Editing a minibinder against an AsnC family transcriptional regulator

The target is an AsnC family transcriptional regulator from Rhodovulum marinum.

Target sequence: MTRPAADDVRFRVLQELSADPNISQRELSDRLGVSLGRMNYCLRALIEKGLLKTESFRASDNKLRYAYLLTPRGLSERSRLAHGFLMRKMAEYEALKAEIATLQRDFPPPEPGAAPREEGPGNRRESDE

Starting binder sequence: NKIIDILNKILDFIYDANDYPKNLWIFLVVNKEEIAEEVKKITGSEKLAEKAKKKIEEIKKILVSLMEKLDEKLEAVKEIKKEVQ

The predicted pose of the binder on its target:
Amino acid sequence: MTRPAADDVRFRVLQELSADPNISQRELSDRLGVSLGRMNYCLRALIEKGLLKTESFRASDNKLRYAYLLTPRGLSERSRLAHGFLMRKMAEYEALKAEIATLQRDFPPPEPGAAPREEGPGNRRESDE
Amino acid sequence: NKIIDILNKILDFIYDANDYPKNLWIFLVVNKEEIAEEVKKITGSEKLAEKAKKKIEEIKKILVSLMEKLDEKLEAVKEIKKEVQ
């Protein structure tokens, strides 16, 4: 589980671009938690497959930027990927639930209202160094 | 923090620098067939039109390689920033 599935990244890119076609590649990379290189590769693949079209514009800093717009094929692909994305997220949720249950069993939280633990007078942690 | 500010400026420059090869790559992808068609129209030569398409693909590969190098540098700077923080 060291990197998201390629279809998950593709779905999230299509989803973010649907919401904000003018989003910068930096912001998109940050939101998805993927490298610039992976984002470059993903965007290039989507453009080459005809899932995105591009329009150039001048941003407020007068730099040339591109809006990335979903084509009809891109909209269909987003819809196609949505089910698999949901299923993977549900599986992640169930795995997390199981992990939390294990931790709660092994390290149960203190009971609410439990009497304060009795301990010796303020033994301070001594720096060993 | 002066070091963090410097590293953030370097990150900004690398992100901005990636826009140039990316924008040219997009331009070539979008216009490849139109460029080849215009070459054929002007010269009467399908051979020259095909040569133009091959050159465009060579340039696209160079731009991809450049974007990959920029990503390497970006990640290196991010690692330094993490270690300073």

Every structure and every effect on binding described here comes from computational prediction, not measurement.

1. What happens when the starting binder receives D19E and F27L, given that its Asp19 forms a salt bridge with target Arg65 and its Phe27 only grazes target Tyr66? Predicted binding is improved. Glu19 keeps the negative charge but just brushes target Gln25 and Arg65, Leu27 makes no lasting contact, and binder Asn23 gains a hydrogen bond to the backbone of target Leu64. The binder's first helix, which holds both edits, may settle better, though neither edit can be credited alone. This candidate becomes the current lead.

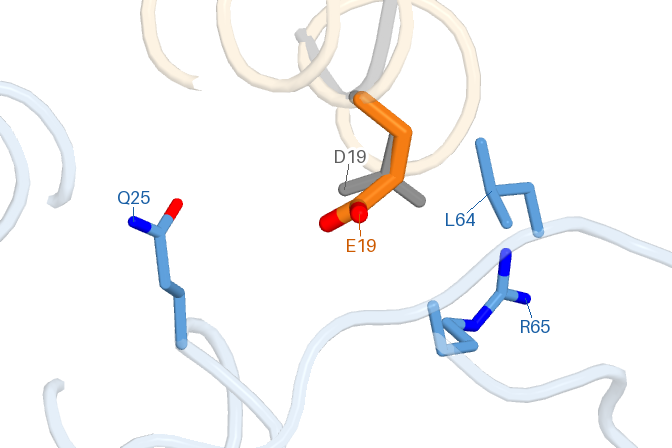
D19E is shown with the old side chain in gray, the new one in orange, and target Gln25, Leu64 and Arg65 in blue. Each close-up shows one of several predicted models, with close polar atoms joined by dashes; the text goes by what most predictions agree on, which may be fewer bonds.

2. Binder Val30, farther along the first helix, lightly touches target Thr54; how does V30E fare? It ranks far worse than the current lead and is dropped. No reliable bound arrangement emerges, so contacts cannot explain the result. A longer, charged side chain may cost more than it returns in this version of the interface.

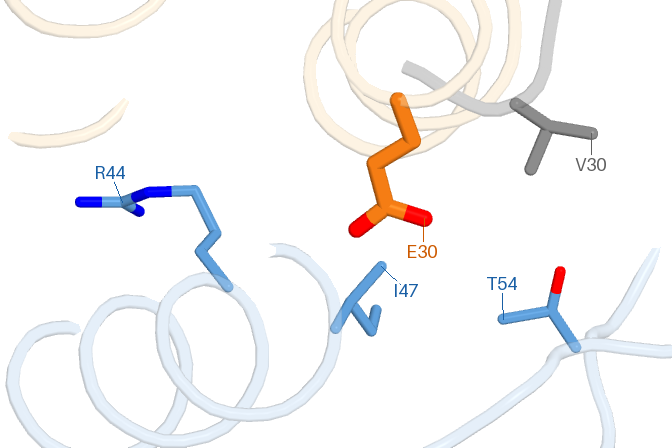
V30E is overlaid on the earlier design's pose, near target Arg44, Ile47 and Thr54.

3. What does E19Y do, putting an aromatic ring where binder Glu19 brushes target Gln25 and Arg65? The edit is predicted to be very harmful, and Glu19 stays. The binder can no longer be placed with confidence. Losing the negative charge near an arginine, adding bulk, or both could be responsible, so light contact does not mean that a position is free to vary.

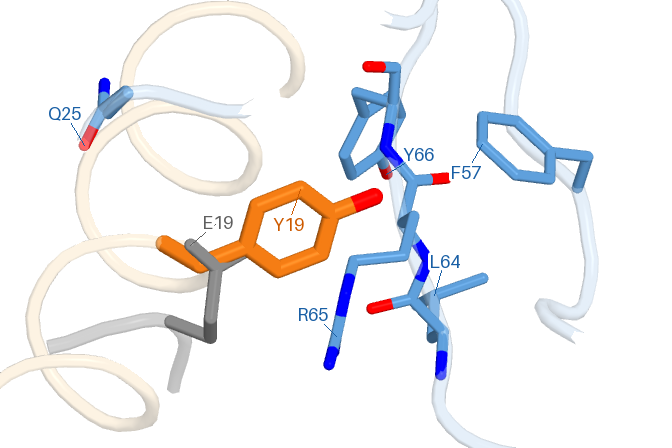
E19Y is set on the earlier pose among target Gln25, Phe57, Leu64, Arg65 and Tyr66.

4. Binder Tyr15 rests against target Arg26 and Leu36, while Asp71, on the binder's second helix, lies against target Gly37 and hydrogen-bonds to its backbone. What follows from Y15K with D71S? Predicted binding is sharply reduced, with no dependable pose, and neither edit is kept. Lysine would bring a positive charge close to Arg26, and serine may be too short to reach Gly37, but these effects cannot be separated.

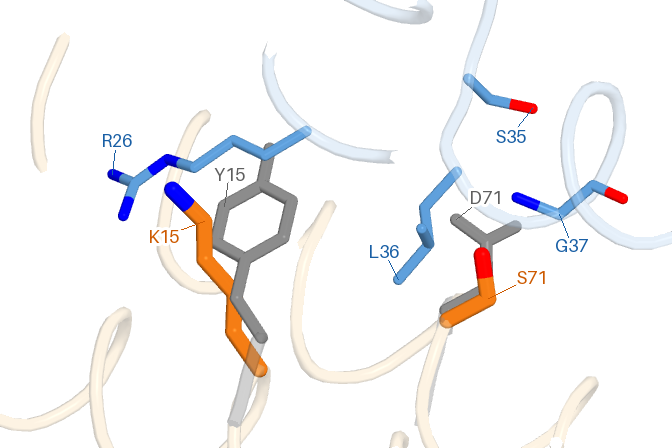
D71S and Y15K appear on the earlier pose with target Arg26, Ser35, Leu36 and Gly37.

5. How do L11Q and E19S fare, when binder Leu11 only skims target Arg26 and binder Glu19 only skims target Gln25 and Arg65? The pair is strongly disfavored by the calculation, and the current lead stands. The binder's placement becomes uncertain. Serine removes the acid without adding bulk, which would fit a need for charge at position 19, although the polar glutamine at position 11 may also contribute.

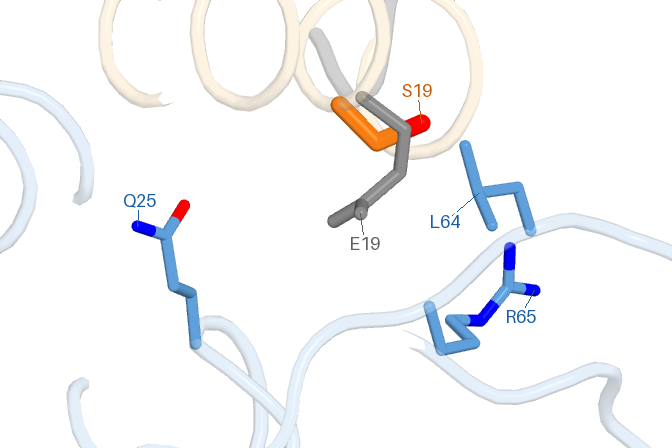
E19S is superimposed on the earlier pose beside target Gln25, Leu64 and Arg65.

6. Binder Trp25 lies across target Arg44, Ile47 and Glu48, all on one helix. What if W25E accompanies E19Y, which replaces the glutamate near target Gln25 and Arg65? This candidate ranks far worse and is set aside, with no trustworthy complex to inspect. Glutamate would give up the broad ring and might repel Glu48. However, E19Y already has a large effect alone, so the result says little about Trp25 itself.

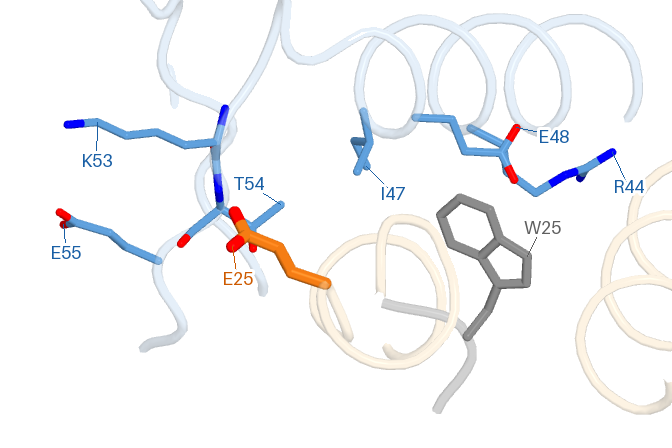
W25E is drawn on the earlier pose with target Arg44, Ile47, Glu48 and Thr54.

7. What comes of enlarging two first-helix residues through I26Y and V29I, where binder Ile26 nestles against target Thr54, Tyr66 and Tyr68, and binder Val29 just reaches target Ile47? The edits are expected to reduce affinity greatly and are not retained. No convincing pose is found. Crowding is a plausible cause, since a site that accommodates isoleucine may lack room for tyrosine, especially with a larger neighbor one turn away.

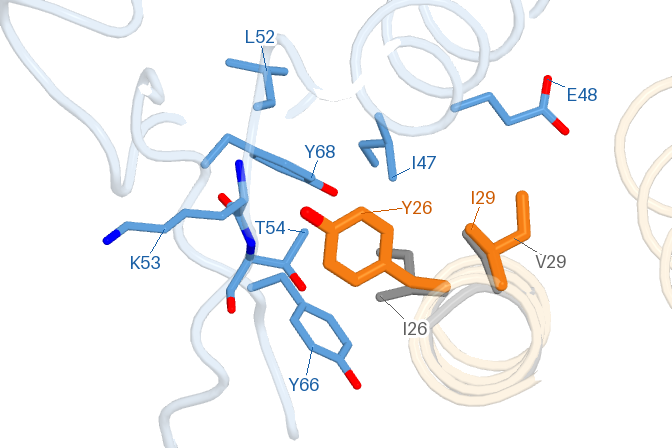
I26Y and V29I are overlaid on the earlier pose near target Ile47, Thr54, Tyr66 and Tyr68.

8. Binder Asn18 touches target Leu36 and hydrogen-bonds to target Asn40, while binder Ile26 meets target Thr54, Tyr66 and Tyr68. What is the effect of N18L with I26S? Predicted binding is much reduced, so the current lead is unchanged. The bound arrangement is unresolved. Leucine's side chain cannot hydrogen-bond and serine offers the tyrosines little nonpolar surface, and either loss might matter.

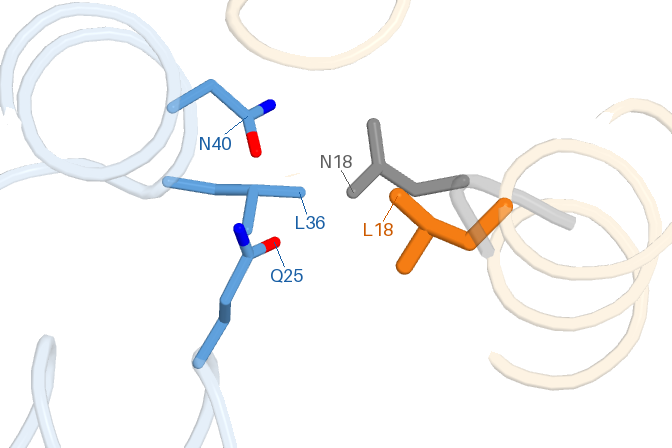
N18L is placed on the earlier pose beside target Gln25, Leu36 and Asn40.

9. How does the binder respond to L11F and D16S, given that its Leu11 grazes target Arg26 and its Asp16 forms a salt bridge with target Lys63 in the starting complex? The calculation strongly disfavors the pair, which is discarded. With no secure pose, the reason is conjecture: serine cannot pair its charge with lysine as aspartate does, being neutral, and phenylalanine may fit poorly at the interface edge.

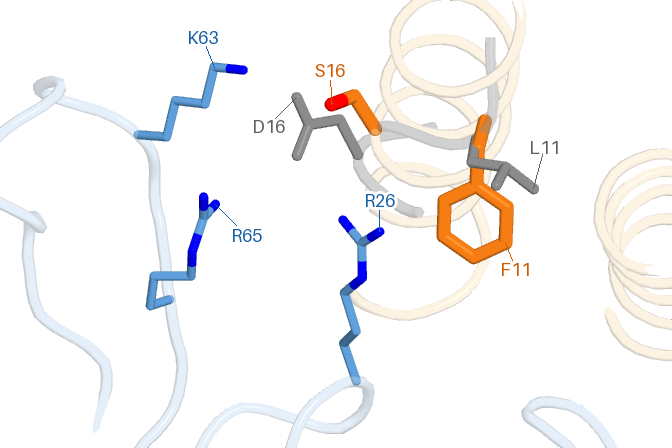
D16S and L11F are shown on the earlier pose with target Arg26, Lys63 and Arg65.

10. Binder Trp25 covers target Arg44, Ile47 and Glu48, and binder Asp71 bonds to the backbone of target Gly37. Where do W25Q and D71R leave the design? It ranks far below the current lead, and both edits are abandoned. No reliable placement is predicted. Glutamine would cover less surface than tryptophan, and arginine probably cannot stand in for an acid near the start of a target helix, where backbone NH groups tend to be exposed.

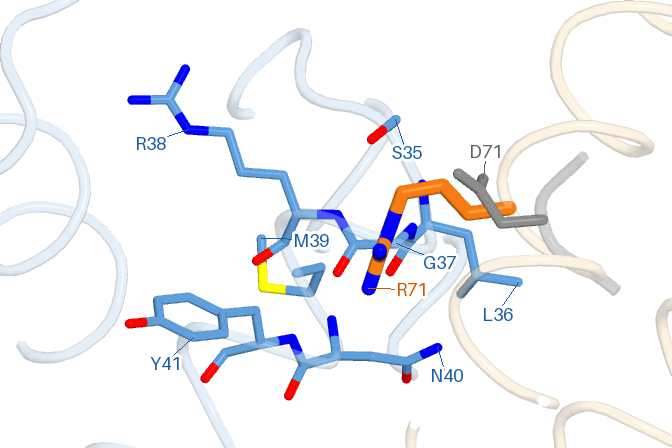
D71R is laid onto the earlier pose alongside target Ser35 through Tyr41.

11. What results from Y15D and E19N, which replace the binder's ring against target Arg26 and Leu36 and its acid near target Gln25 and Arg65? The combination is predicted to be very harmful and is not carried forward. It yields no well-defined complex. Aspartate might attract Arg26 but cannot cover Leu36 as a ring does, while asparagine again removes the charge at position 19.

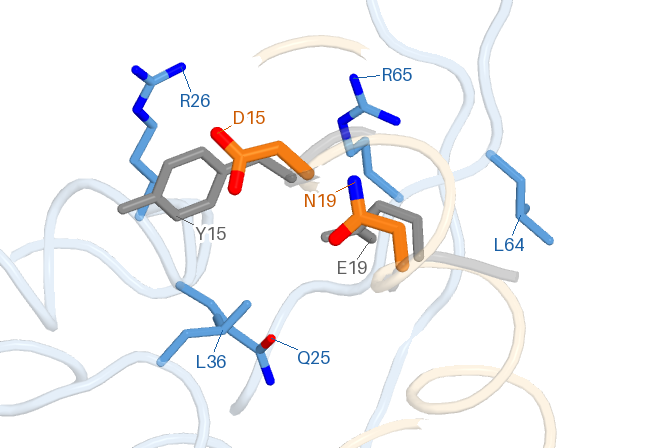
Y15D and E19N appear on the earlier pose with target Gln25, Arg26, Leu36, Leu64 and Arg65.

12. Binder Lys22 leans on target Gln25 and hydrogen-bonds to target Tyr68, and binder Val30 lightly touches target Thr54. What happens with K22F and V30E together? They are expected to enhance affinity, and both enter the current lead. Phe22 fits against target Gln25, Leu43, Arg44 and Tyr68, and Glu30 hydrogen-bonds to Thr54. Binder Glu19 gains a salt bridge with target Lys63, while binder Asn18 loses its bond to target Asn40 and binder Ile26 leaves target Tyr68. Only K22F separates this design from candidate 2, so it makes the difference when Glu30 is present. The ring probably fills a partly nonpolar hollow that suits lysine less well.

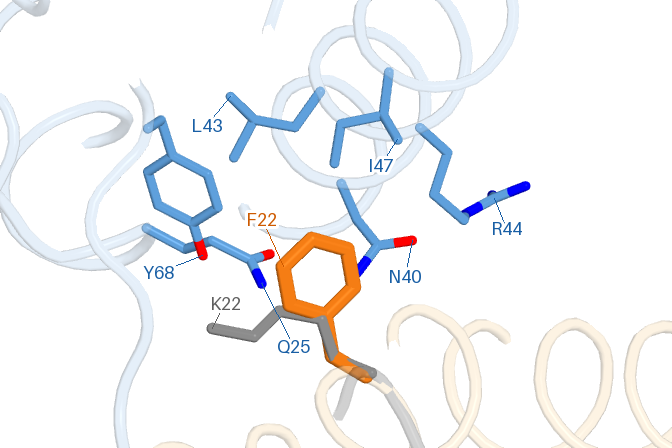
K22F is shown among target Gln25, Asn40, Leu43, Arg44, Ile47 and Tyr68.

13. How does N23L fare, when binder Asn23 hydrogen-bonds to the backbone of target Leu64 and rests on target Tyr66? It ranks better and becomes the current lead. Leu23 gives up those contacts to sit against Leu64. Binder Glu19 exchanges its salt bridge with target Lys63 for hydrogen bonds to target Gln25 and Tyr66, and binder Phe22 shifts from target Tyr68 to Tyr66. Nonpolar contact between the leucines, together with these adjustments, seems to outweigh the lost bonds.

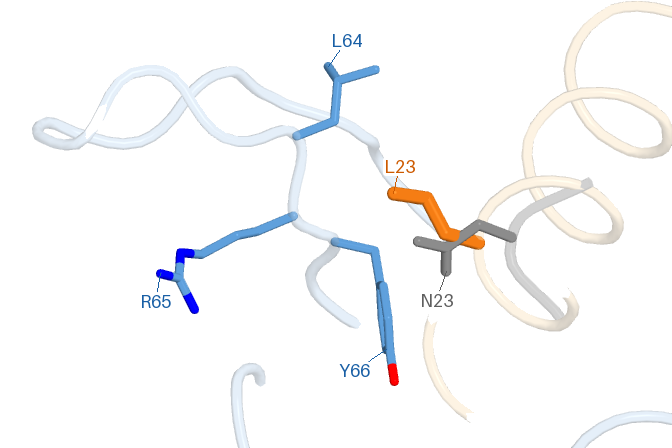
N23L is shown beside target Leu64, Arg65 and Tyr66.

14. Binder Phe22 now contacts target Gln25, Leu43, Arg44 and Tyr66, and binder Glu30 hydrogen-bonds to the side chain and backbone of target Ser56. What if F22K and E30V restore the original residues? Predicted binding is greatly reduced, with no credible pose, so Phe22 and Glu30 remain. This sequence is simply candidate 1 plus N23L, which suggests that Leu23 helps only with the support of Phe22, Glu30 or both.

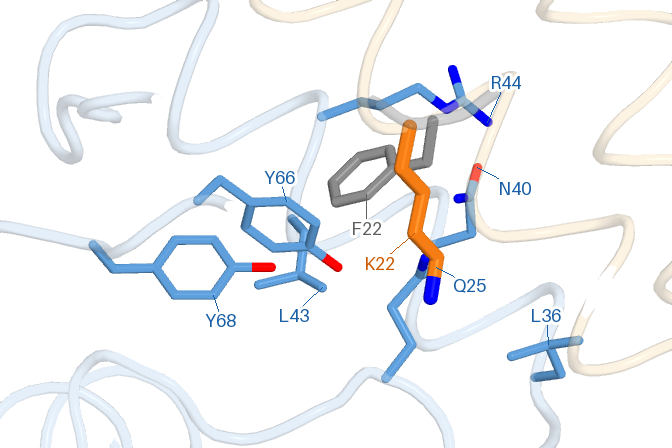
F22K is overlaid on the earlier pose near target Gln25, Leu43, Arg44, Tyr66 and Tyr68.

15. What do Y15V and L74F do, given that binder Tyr15 and Leu74 meet target Leu36 from different helices and Tyr15 also touches target Arg26? They are strongly disfavored by the calculation and are left out. Val15 keeps Arg26 but loses Leu36, which Phe74 still touches. Binder Asn18 also leaves Leu36, binder Glu19 loses its bond to target Gln25, and binder Phe22 trades target Leu43 for Tyr68. New contacts from binder Ile26 to target Ile47 and from binder Glu30 to the target's Thr54 backbone apparently do not compensate. Poorer coverage of Leu36 is a likely cause, though either edit could drive the shift.

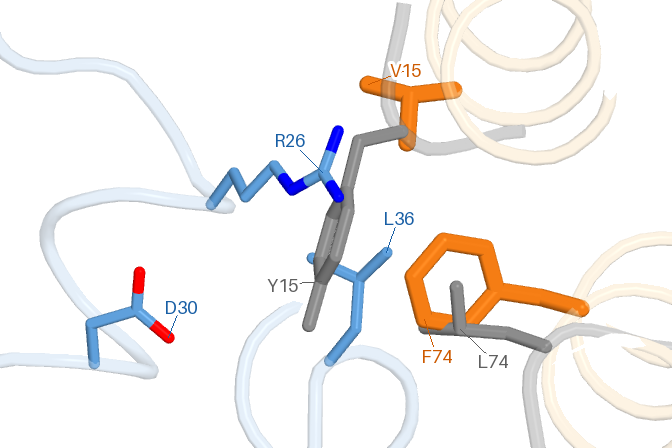
Y15V and L74F are shown with target Arg26, Asp30 and Leu36.

16. On the binder's second helix, Val64 presses against target Arg44 and Glu75 scarcely reaches target Ser35. How do V64L and E75G compare with the current lead? They rank far worse and are not adopted. Binder Leu64 still meets Arg44, and Gly75 has no steady partner. Binder Lys60 loses its salt bridge with target Glu48, and binder Glu19 its bond to target Gln25, although binder Phe22, Ile26 and Glu30 gain the same contacts as in candidate 15. The larger leucine may nudge the binder aside, or glycine may loosen the helix.

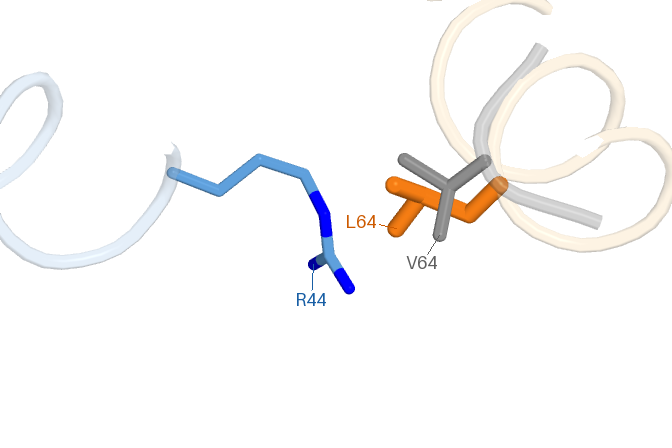
V64L is shown next to target Arg44.

The best design overall is candidate 13, which carries D19E, K22F, N23L, F27L and V30E. It ranks far better than the starting binder, and its interface is predicted with confidence.

Final binder sequence: NKIIDILNKILDFIYDANEYPFLLWILLVENKEEIAEEVKKITGSEKLAEKAKKKIEEIKKILVSLMEKLDEKLEAVKEIKKEVQ

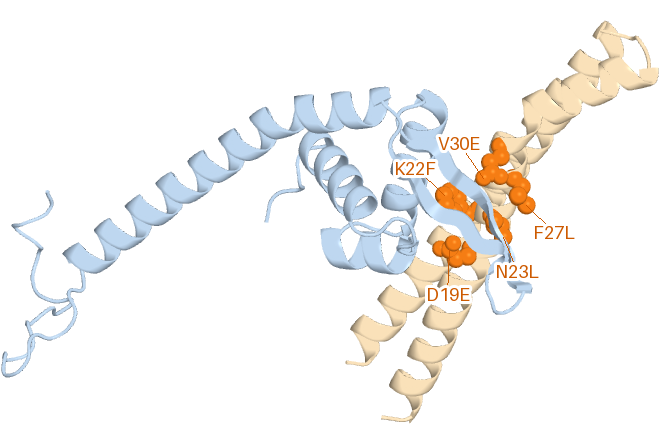
The whole final complex is shown with the target in pale blue, the binder in pale orange, and side chains that differ from the start as orange spheres.

The predictions favor a binder whose first helix presents a broad nonpolar face. An aromatic ring at position 22 sits against target Gln25, Leu43, Arg44 and Tyr66, and leucine at 23 meets target Leu64, a benefit seen only alongside Phe22 and Glu30. Binder Tyr15 covers target Arg26 and Leu36, binder Trp25 spans target Arg44, Ile47 and Glu48, and binder Ile26 meets target Thr54 and Tyr66. The case for keeping these last three rests on their contacts and on paired edits.

Around that face, the favored design places acids at binder positions 12, 19, 30 and 71, which respectively engage target Arg26, Gln25 with Tyr66, Ser56, and the Gly37 backbone. The binder's second helix also supplies Lys60 to pair with target Glu48, and nonpolar Val64, Met67 and Leu74 to lie against target Arg44, Asn40 and Leu36.

The calculations argue against tyrosine at position 19, and against introducing Glu30 or Leu23 singly while Lys22 remains. Less certainly, because the edits come in pairs, they also disfavor other neutral residues at 19, removing the rings at 15 and 25, tyrosine or serine at 26, losing the acids at 16 and 71, and added bulk or glycine along the second helix's contact face.